The starting design is an antibody Fv modelled against a metalloprotease from Microbacteriaceae, possibly a single domain of it.

Target sequence: MIVVISRSGGFAGIRLTWQLRLDDRPDASDWLALIAELPWTEITARAPEPDRYVYTIRCADQTATLSEPQLEGPWRELVTRVQREVPPSPTRRQPGAAH

Starting design: VH: QVQLVQSGAEVKKPGSSVKVSCKASGGSLRHYAVHWVRQAPGQGLEWMGIIVPISGSTYYNQRFKGRVTITADESTSTAYMELSSLRSEDTAVYYCARTPYYEEADEDDIVWGQGTLVTVSS VL: DIVMTQTPLSLSVTPGQPASISCRSSQSLDLSPGNYLLHWYLQKPGQSPQLLIYEASFRFSGVPDRFSGSGSGTDFTLKISRVEAEDVGVYYCMQDLKYPYTFGQGTKLEIK

A model of the two together, with the target as the first chain:
Amino acid sequence: MIVVISRSGGFAGIRLTWQLRLDDRPDASDWLALIAELPWTEITARAPEPDRYVYTIRCADQTATLSEPQLEGPWRELVTRVQREVPPSPTRRQPGAAH
Amino acid sequence: QVQLVQSGAEVKKPGSSVKVSCKASGGSLRHYAVHWVRQAPGQGLEWMGIIVPISGSTYYNQRFKGRVTITADESTSTAYMELSSLRSEDTAVYYCARTPYYEEADEDDIVWGQGTLVTVSS
Amino acid sequence: DIVMTQTPLSLSVTPGQPASISCRSSQSLDLSPGNYLLHWYLQKPGQSPQLLIYEASFRFSGVPDRFSGSGSGTDFTLKISRVEAEDVGVYYCMQDLKYPYTFGQGTKLEIK
């Protein structure tokens, strides 16, 4: 399983991505337990006023889009832990790119 | 290849209003944020506010005390900044800047407009 | 408002020599460990600002490796290892942690 967190917004104008591969990690079960606590089924709403940042979180087939105030409980724990484990990299959209 | 094309320079009297346009040419404002930043002659940069055009949500720098209004028309890919009750100290170059806001934005880089000189003189 | 204070406000450098610019904020710019919402821009004469460094230390695409950023909390530094003629302009630090977004006063870099 790969955990992908994307953050956009702010004035730097950079979409950043943190990507954590759980395969072969000695702590994979701890990560999977945290991911299992994520409330994927709750309605995700965008705030009526602009937030500094908007996050997209992907784990396998599951995707959630959260504003920064919506990063609470298990969501914030996951994002914080991933950001401590891997450096961010800039994300580029590549329309029509095939591999 | 997107360009932010701003309206032309304006000369205004104190107490009047100015409305500067910012059109995304060769691109879109859908899923982006548009910021407005000004720079008085020989001075630094000052952030004025932000709009997310798809929702119409805004936030304004309180230093302008309700004199600034930012709007957008996503269908024409154009953002607007209106500054009312103009003073001589509002003489500045006004920039728009587009930044990715949602993941659905297909371009990642900040793009700046060319700037619009607004001169306020009696 | 988060106040951003740059020093020096003006810098005159012989080509090929290093330059260093300090930025201090009135509040911590740490969003989380490793995520510092401090960015550096260069405004060349007659141009719009351009991003150099994002999140304190990451170079933006196309920025030469002679530019480096460091710092955390309230204390940040931009360094140019060897100043070139094309580096002339005004350097701004900027925070986007809290509204309103704020810039430092700018540091004008000139060639001796």
């Amino acid at each position: 399983m790969i955990v992908v967190i994307s953050r956009s917004g702010g004035f730097a104008g950079i979409r950043l991505t943190w990507q954590l591969r759980l395969d072969d990690r000695p702590d994979a079960s701890d990560w999977l337990a945290l991911i299992a606590e994520l409330p994927w089924t709750e309605i995700t709403a965008r705030a009526p006023e602009p937030d500094r940042y908007v996050y997209t979180i992907r784990c396998a087939d599951q995707t959630a889009t959260l504003s920064e105030p919506q990063l609470e409980g298990p969501w914030r724990e996951l994002v914080t832990r991933v950001q401590r484990e891997v450096p961010p990299s800039p994300t580029r959209r590549q329309p029509g790119a095939a591999h | 290849q997107v360009q932010l094309v701003q309206s032309g320079a304006e000369v205004k009297k104190p107490g009047s209003s100015v409305k500067v346009s910012c059109k995304a040419s060769g691109g879109s404002l859908r899923h982006y944020a548009v910021h407005w930043v000004r720079q008085a002659p020989g001075q630094g940069l000052e952030w004025m506010g932000i709009i997310v055009p798809i929702s119409g949500s805004t936030y304004y720098n309180q230093r302008f005390k309700g004199r600034v209004t930012i709007t957008a028309d996503e269908s024409t890919s154009t953002a607007y900044m209106e500054l009312s009750s103009l003073r001589s100290e509002d003489t500045a170059v006004y920039y728009c800047a587009r930044t990715p806001y949602y993941e659905e934005a297909d371009e990642d880089d900040i793009v700046w407009g060319q700037g619009t000189l607004v001169t306020v003189s009696s | 408002d988060i106040v951003m204070t740059q020093t020096p406000l003006s810098l005159s450098v012989t080509p090929g020599q290093p330059a260093s610019i300090s930025c201090r904020s009135s509040q911590s710019l740490d969003l989380s460990p490793g995520n510092y919402l401090l960015h550096w821009y260069l405004q060349k004469p007659g141009q719009s600002p351009q991003l150099l460094i994002y999140e304190a230390s990451f170079r933006f695409s196309g920025v030469p490796d002679r530019f480096s950023g460091s710092g955390s909390g309230t204390d940040f530094t931009l360094k140019i290892s060897r100043v070139e003629a094309e580096d002339v302009g005004v350097y701004y630090c900027m925070q986007d942690l809290k509204y309103p977004y704020t810039f430092g006063q700018g540091t004008k870099l000139e060639i001796k």

All structures and effects on binding come from a computational model, not from measurement. Numbering is sequential along each chain, and VH or VL marks binder residues.

Target F11 sits between the two variable domains, in a largely hydrophobic pocket that includes VH V37, W47 and W112 and VL M94 and F103. CDR-H3 runs alongside target S8 and R15 and pairs its acidic side chains with target arginines. CDR-H2 covers target P48 to P50, while CDR-L1 and CDR-L2 meet target R7.

## Variant 1: VH T58N and E103S

VH T58, in CDR-H2, grazes target E49 and P50. VH E103, in CDR-H3, salt-bridges target R58, rests on T56 and hydrogen-bonds R15 through its own backbone. The predicted effect on target engagement: comparable to the starting design, which remains the incumbent.

VH N58 stays peripheral, VH S103 keeps only faint contacts, and VL N35 loses its bond to target R7. The salt bridge appears dispensable here.

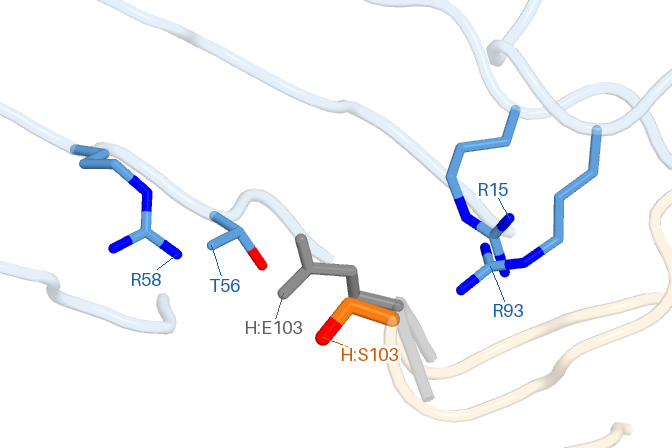
VH E103S near target R15, T56, R58 and R93, with the old side chain gray, the new one orange and target residues blue. Dashes in these pictures mark polar contacts in a single prediction; only those that persist from model to model count as bonds in the text.

## Variant 2: VH E104W and D106R

In CDR-H3, VH E104 has no stable contact and VH D106 only brushes target R93. Against the incumbent, the pair is predicted to leave binding about unchanged.

The tryptophan lies against target T65, the arginine makes only glancing contacts, and VH D108 loses its bond to the target R92 backbone. Small gains and losses may cancel.

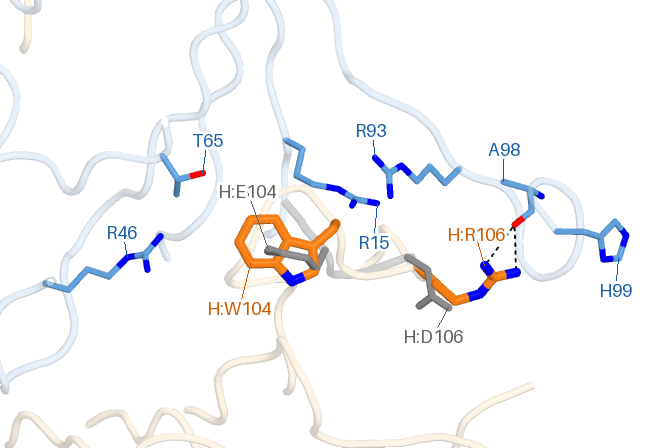
VH D106R and E104W with target R15, R46, T65, R93, A98 and H99.

## Variant 3: VH A105Y

The backbone of VH A105, in CDR-H3, hydrogen-bonds target R15. If it becomes tyrosine, the binder is expected to bind about equally well.

The bond disappears, and the tyrosine merely skims target R15, R93 and A98, apparently finding no pocket to fill.

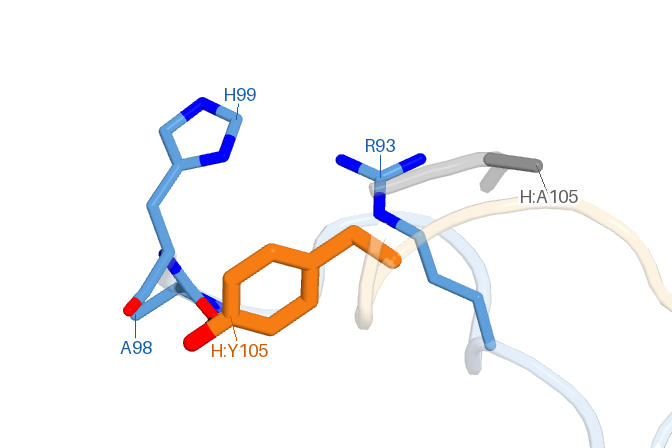
VH A105Y near target R93, A98 and H99, with the old binder laid onto the new pose.

## Variant 4: VH I110V

VH I110, at the base of CDR-H3, presses against target F11. Introducing valine increases predicted affinity, and this variant becomes the incumbent.

Valine, shorter by a methylene, only lightly touches target F11, A12 and G13. VL D96 gains packing against target F11 while VH A97 loses it. The extra room may let the target loop settle differently, but the contacts do not clearly explain the gain.

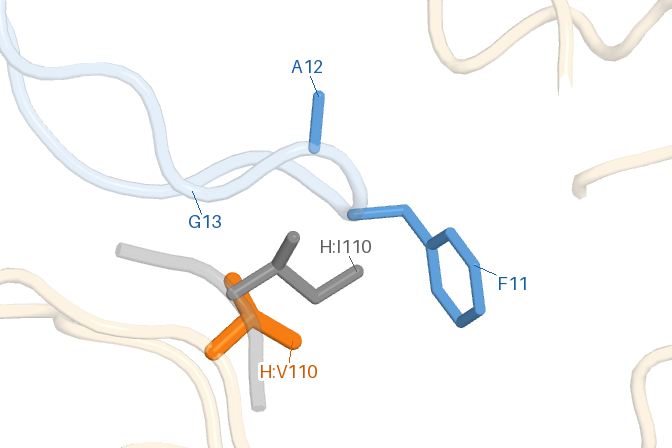
VH I110V beside target F11, A12 and G13.

## Variant 5: VL Y54Q

Framework residue VL Y54 lies against target I14. With glutamine there, predicted binding is down versus the incumbent.

The glutamine still touches target I14 and adds hydrogen bonds to R92 and the A12 backbone. However, VH P100 loses its backbone bond to target G9, and VL F60 leaves target I14. The new polar bonds probably cannot replace an aromatic face beside this hydrophobic residue.

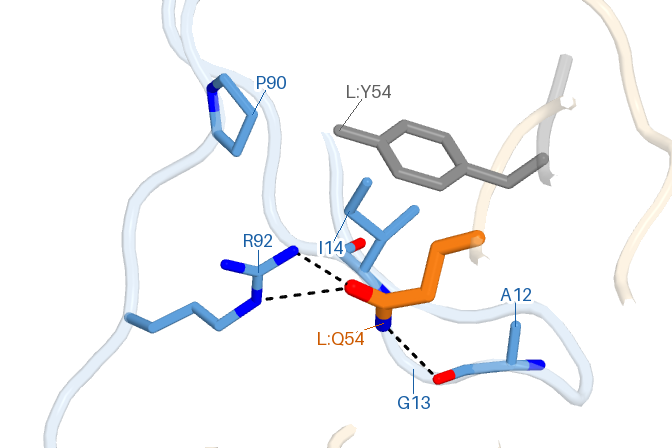
VL Y54Q with target A12, G13, I14, P90 and R92.

## Variant 6: VH T99A, VL L31E and VL Y101F

VH T99, in CDR-H3, grazes target G10 and F11. VL L31, in CDR-L1, sits loosely near target R7, R52, Y53 and E68, and VL Y101, in CDR-L3, contacts target F11. Per the model, the combination probably boosts affinity, and all three changes carry forward.

VL E31 salt-bridges target R7 and hydrogen-bonds Y55, despite the like charge of target E68 nearby. VL F101 meets both target F11 and R52, while VH A99 remains marginal. The added charge pairing and packing are plausible contributors, but no change is isolated.

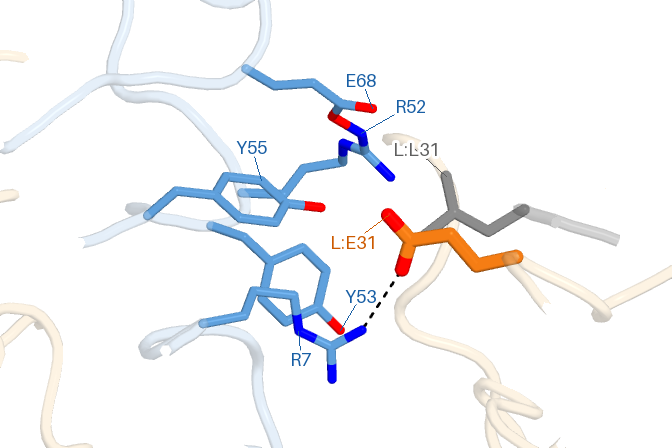
VL L31E among target R7, R52, Y53, Y55 and E68.

## Variant 7: VL S32D and F101I

VL S32, in CDR-L1, rests on target Q83, and VL F101 on target F11 and R52. Predicted target engagement with this pair is reduced relative to the incumbent.

The aspartate finds no stable partner, and the isoleucine keeps target F11 but loses R52. Farther away, VH D109 loses its salt bridge to target R92. An unpaired charge, the missing ring or both could be responsible.

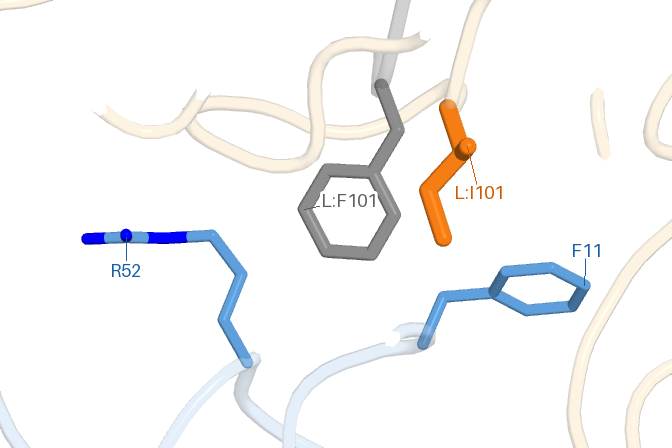
VL F101I beside target F11 and R52.

## Variant 8: VH D106E

VH D106 makes no lasting target contact in the incumbent. Glutamate is predicted to leave the design an essentially unchanged binder.

The longer acid just reaches target R93 without forming a salt bridge, probably too loosely to matter.

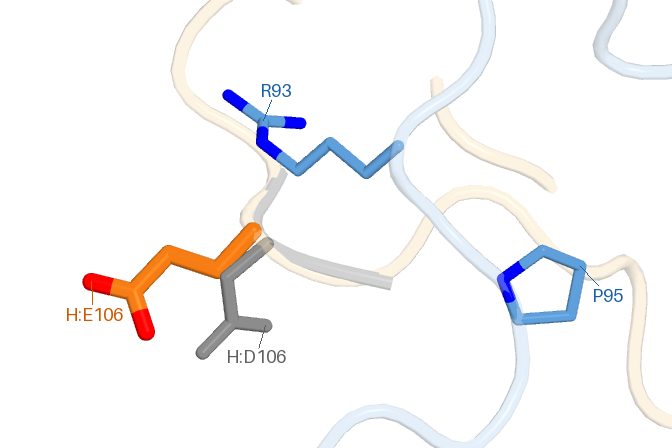
VH D106E near target R93 and P95.

## Variant 9: VH Y102V, VH D106S and VL L37W

In CDR-H3, VH Y102 lies on target V54 and VH D106 is free. VL L37, in CDR-L1, contacts target Y53. If these changes are made, the binder is expected to bind far worse.

The valine still touches target V54, the serine stays free, and the tryptophan reaches target R7 and Y53. VH Y101 loses its backbone bond to target S8. Removing a ring on one side or adding bulk on the other may shift the fit, though the contacts hardly explain so large a drop.

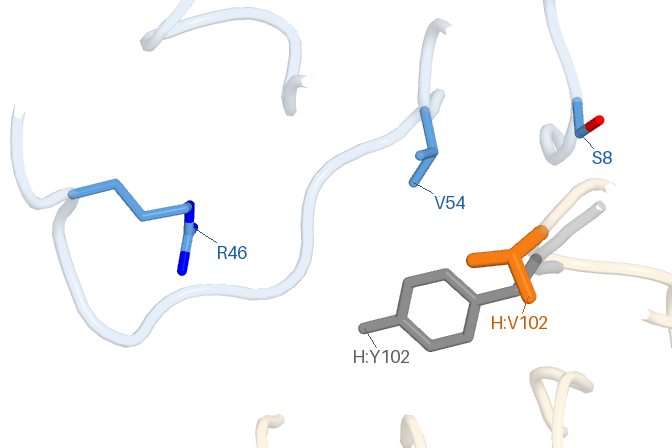
VH Y102V with target S8, R46 and V54.

## Variant 10: VH V52L and S55F

In CDR-H2, VH V52 scarcely reaches target P50 and VH S55 has no stable contact. With leucine and phenylalanine there, predicted binding is up, and both join the incumbent.

VH L52 now sits against target P50 and VH F55 against target P48, while VH Y102 picks up target R46. Proline rings offer nonpolar faces that suit aliphatic and aromatic partners, so better coverage likely explains the pair's gain.

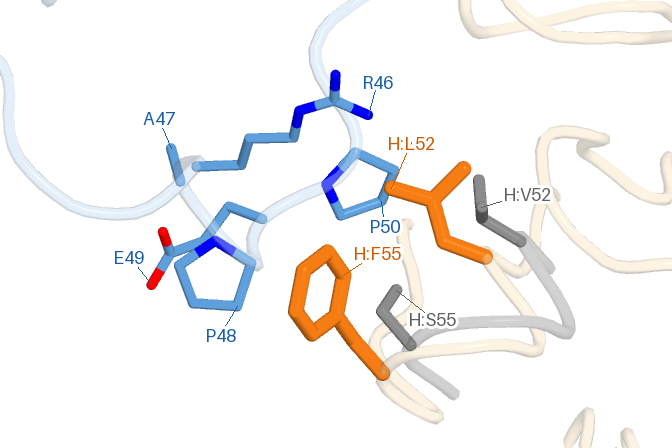
VH V52L and S55F along target R46, A47, P48, E49 and P50.

## Variant 11: VL L97H

VL L97, in CDR-L3, uses its backbone to hydrogen-bond target R52. Per the model, histidine probably does not alter affinity.

The bond survives, presumably because it needs no particular side chain. VL E31 trades its salt bridge with target R7 for one with target R52.

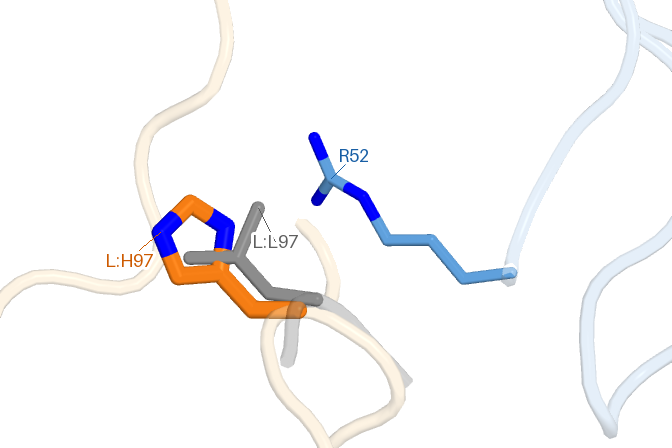
VL L97H beside target R52.

## Variant 12: VH V34I and VL N35M

VH V34, in CDR-H1, has no regular target contact. VL N35, in CDR-L1, hydrogen-bonds target R7 and leans on W18. Computed target engagement after both changes is comparable to the incumbent's.

The isoleucine remains uninvolved, and the methionine keeps target W18 but gives up the hydrogen bond. New backbone bonds from CDR-H3 to target G9 and R15 may compensate.

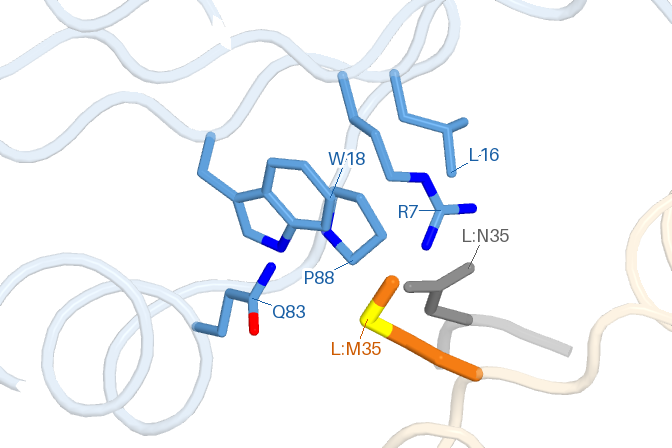
VL N35M with target R7, L16, W18, Q83 and P88.

## Variant 13: VL E31Q and F101I

VL E31 pairs with target R7 and bonds to Y55, close to E68. VL F101 contacts target F11 and R52. Against the incumbent, these changes are predicted to leave binding much the same.

The glutamine hydrogen-bonds target R7, Y55 and E68, perhaps offsetting the lost salt bridge by relieving repulsion. The isoleucine again loses target R52. Its tolerance here points toward VL S32D as the liability in variant 7, although the backgrounds differ.

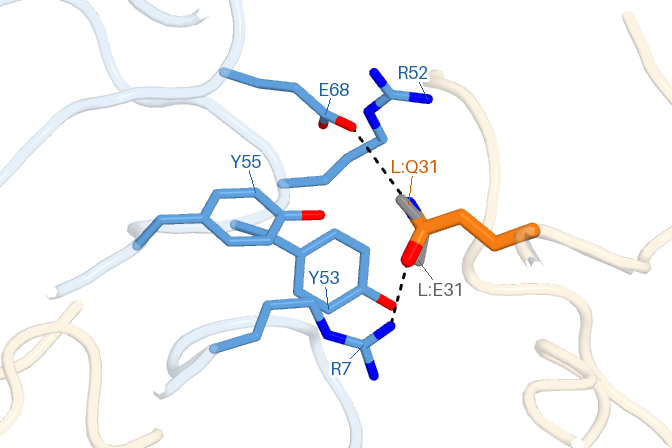
VL E31Q among target R7, R52, Y53, Y55 and E68.

## Variant 14: VH A99G and VL F58R

VH A99 brushes target G10 and F11, and VL F58, in CDR-L2, covers target P90. Introducing glycine and arginine leaves predicted affinity about unchanged.

The glycine drops out of contact. The arginine still lies along target P90 and bonds to the P88 backbone, so its long stem seems to substitute for the ring.

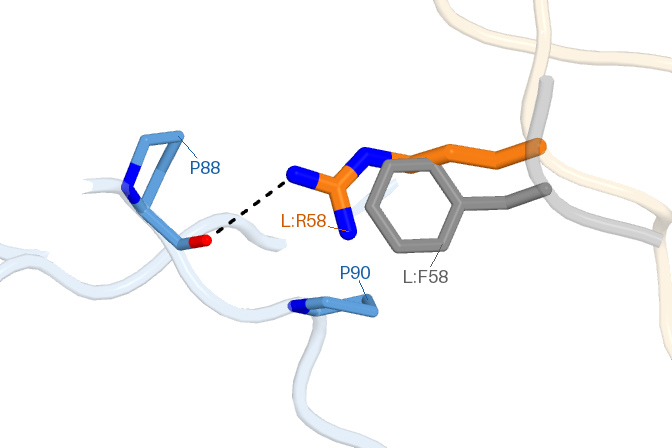
VL F58R beside target P88 and P90.

## Variant 15: VH Y101W and VL D96L

VH Y101, in CDR-H3, rests on target D51 and V54, bonding to the D51 backbone and, through its own backbone, to target S8. VL D96, in CDR-L3, hydrogen-bonds target Y53 and the backbone of F11 and A12. Per the model, the pair probably lowers affinity.

Both replacements pack more widely but keep only the hydrogen bonds made by their own backbones. VL Y41 and F103 also lose their packing against target F11. Nonpolar bulk seems a poor trade for these directed bonds, though either change could dominate.

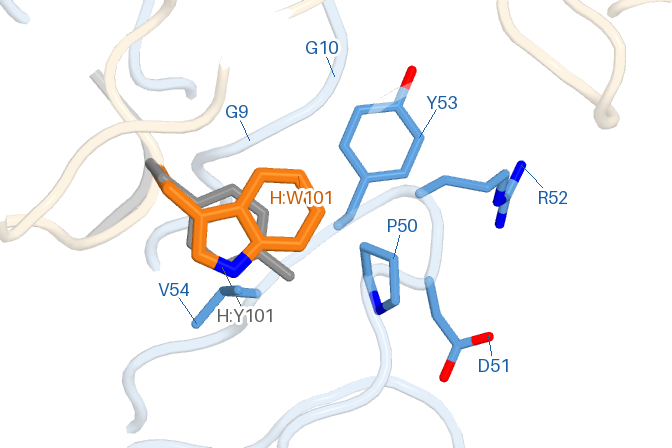
VH Y101W with target G9, G10, P50, D51, R52, Y53 and V54.

## The resulting design

The best design is variant 10, carrying VH V52L, S55F, T99A and I110V with VL L31E and Y101F. It is predicted to bind far better than the start, with a confidently modelled interface.

Final design: VH: QVQLVQSGAEVKKPGSSVKVSCKASGGSLRHYAVHWVRQAPGQGLEWMGIILPIFGSTYYNQRFKGRVTITADESTSTAYMELSSLRSEDTAVYYCARAPYYEEADEDDVVWGQGTLVTVSS VL: DIVMTQTPLSLSVTPGQPASISCRSSQSLDESPGNYLLHWYLQKPGQSPQLLIYEASFRFSGVPDRFSGSGSGTDFTLKISRVEAEDVGVYYCMQDLKYPFTFGQGTKLEIK

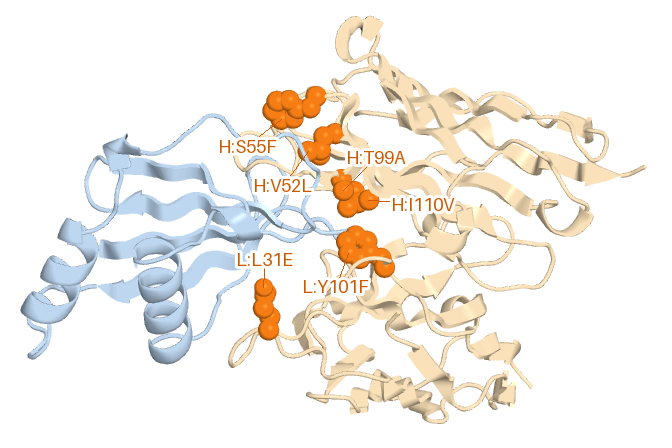
The final complex, with the target pale blue, the binder pale orange and side chains that differ from the start as orange spheres.

## What the target wants

The predictions favor a hydrophobic pocket between VH and VL for target F11, with valine preferred to isoleucine at VH 110. They favor larger nonpolar side chains at VH 52 and 55, tested together, over target P50 and P48. Near target R7 and Y55, glutamate at VL 31 belongs to an improved combination, and glutamine appears workable too.

The predictions also support keeping the ring of VL Y54 against target I14. On evidence from combined changes, they favor retaining the hydrogen-bonding side chains of VH Y101 and VL D96, the aromatic VH Y102, the moderately sized VL L37 and the small, neutral VL S32. The moves to avoid are swapping those hydrogen bonds for bulk and, more tentatively, putting an acid at VL 32. The changes tried across VH 103 to 106 bring little predicted gain or loss.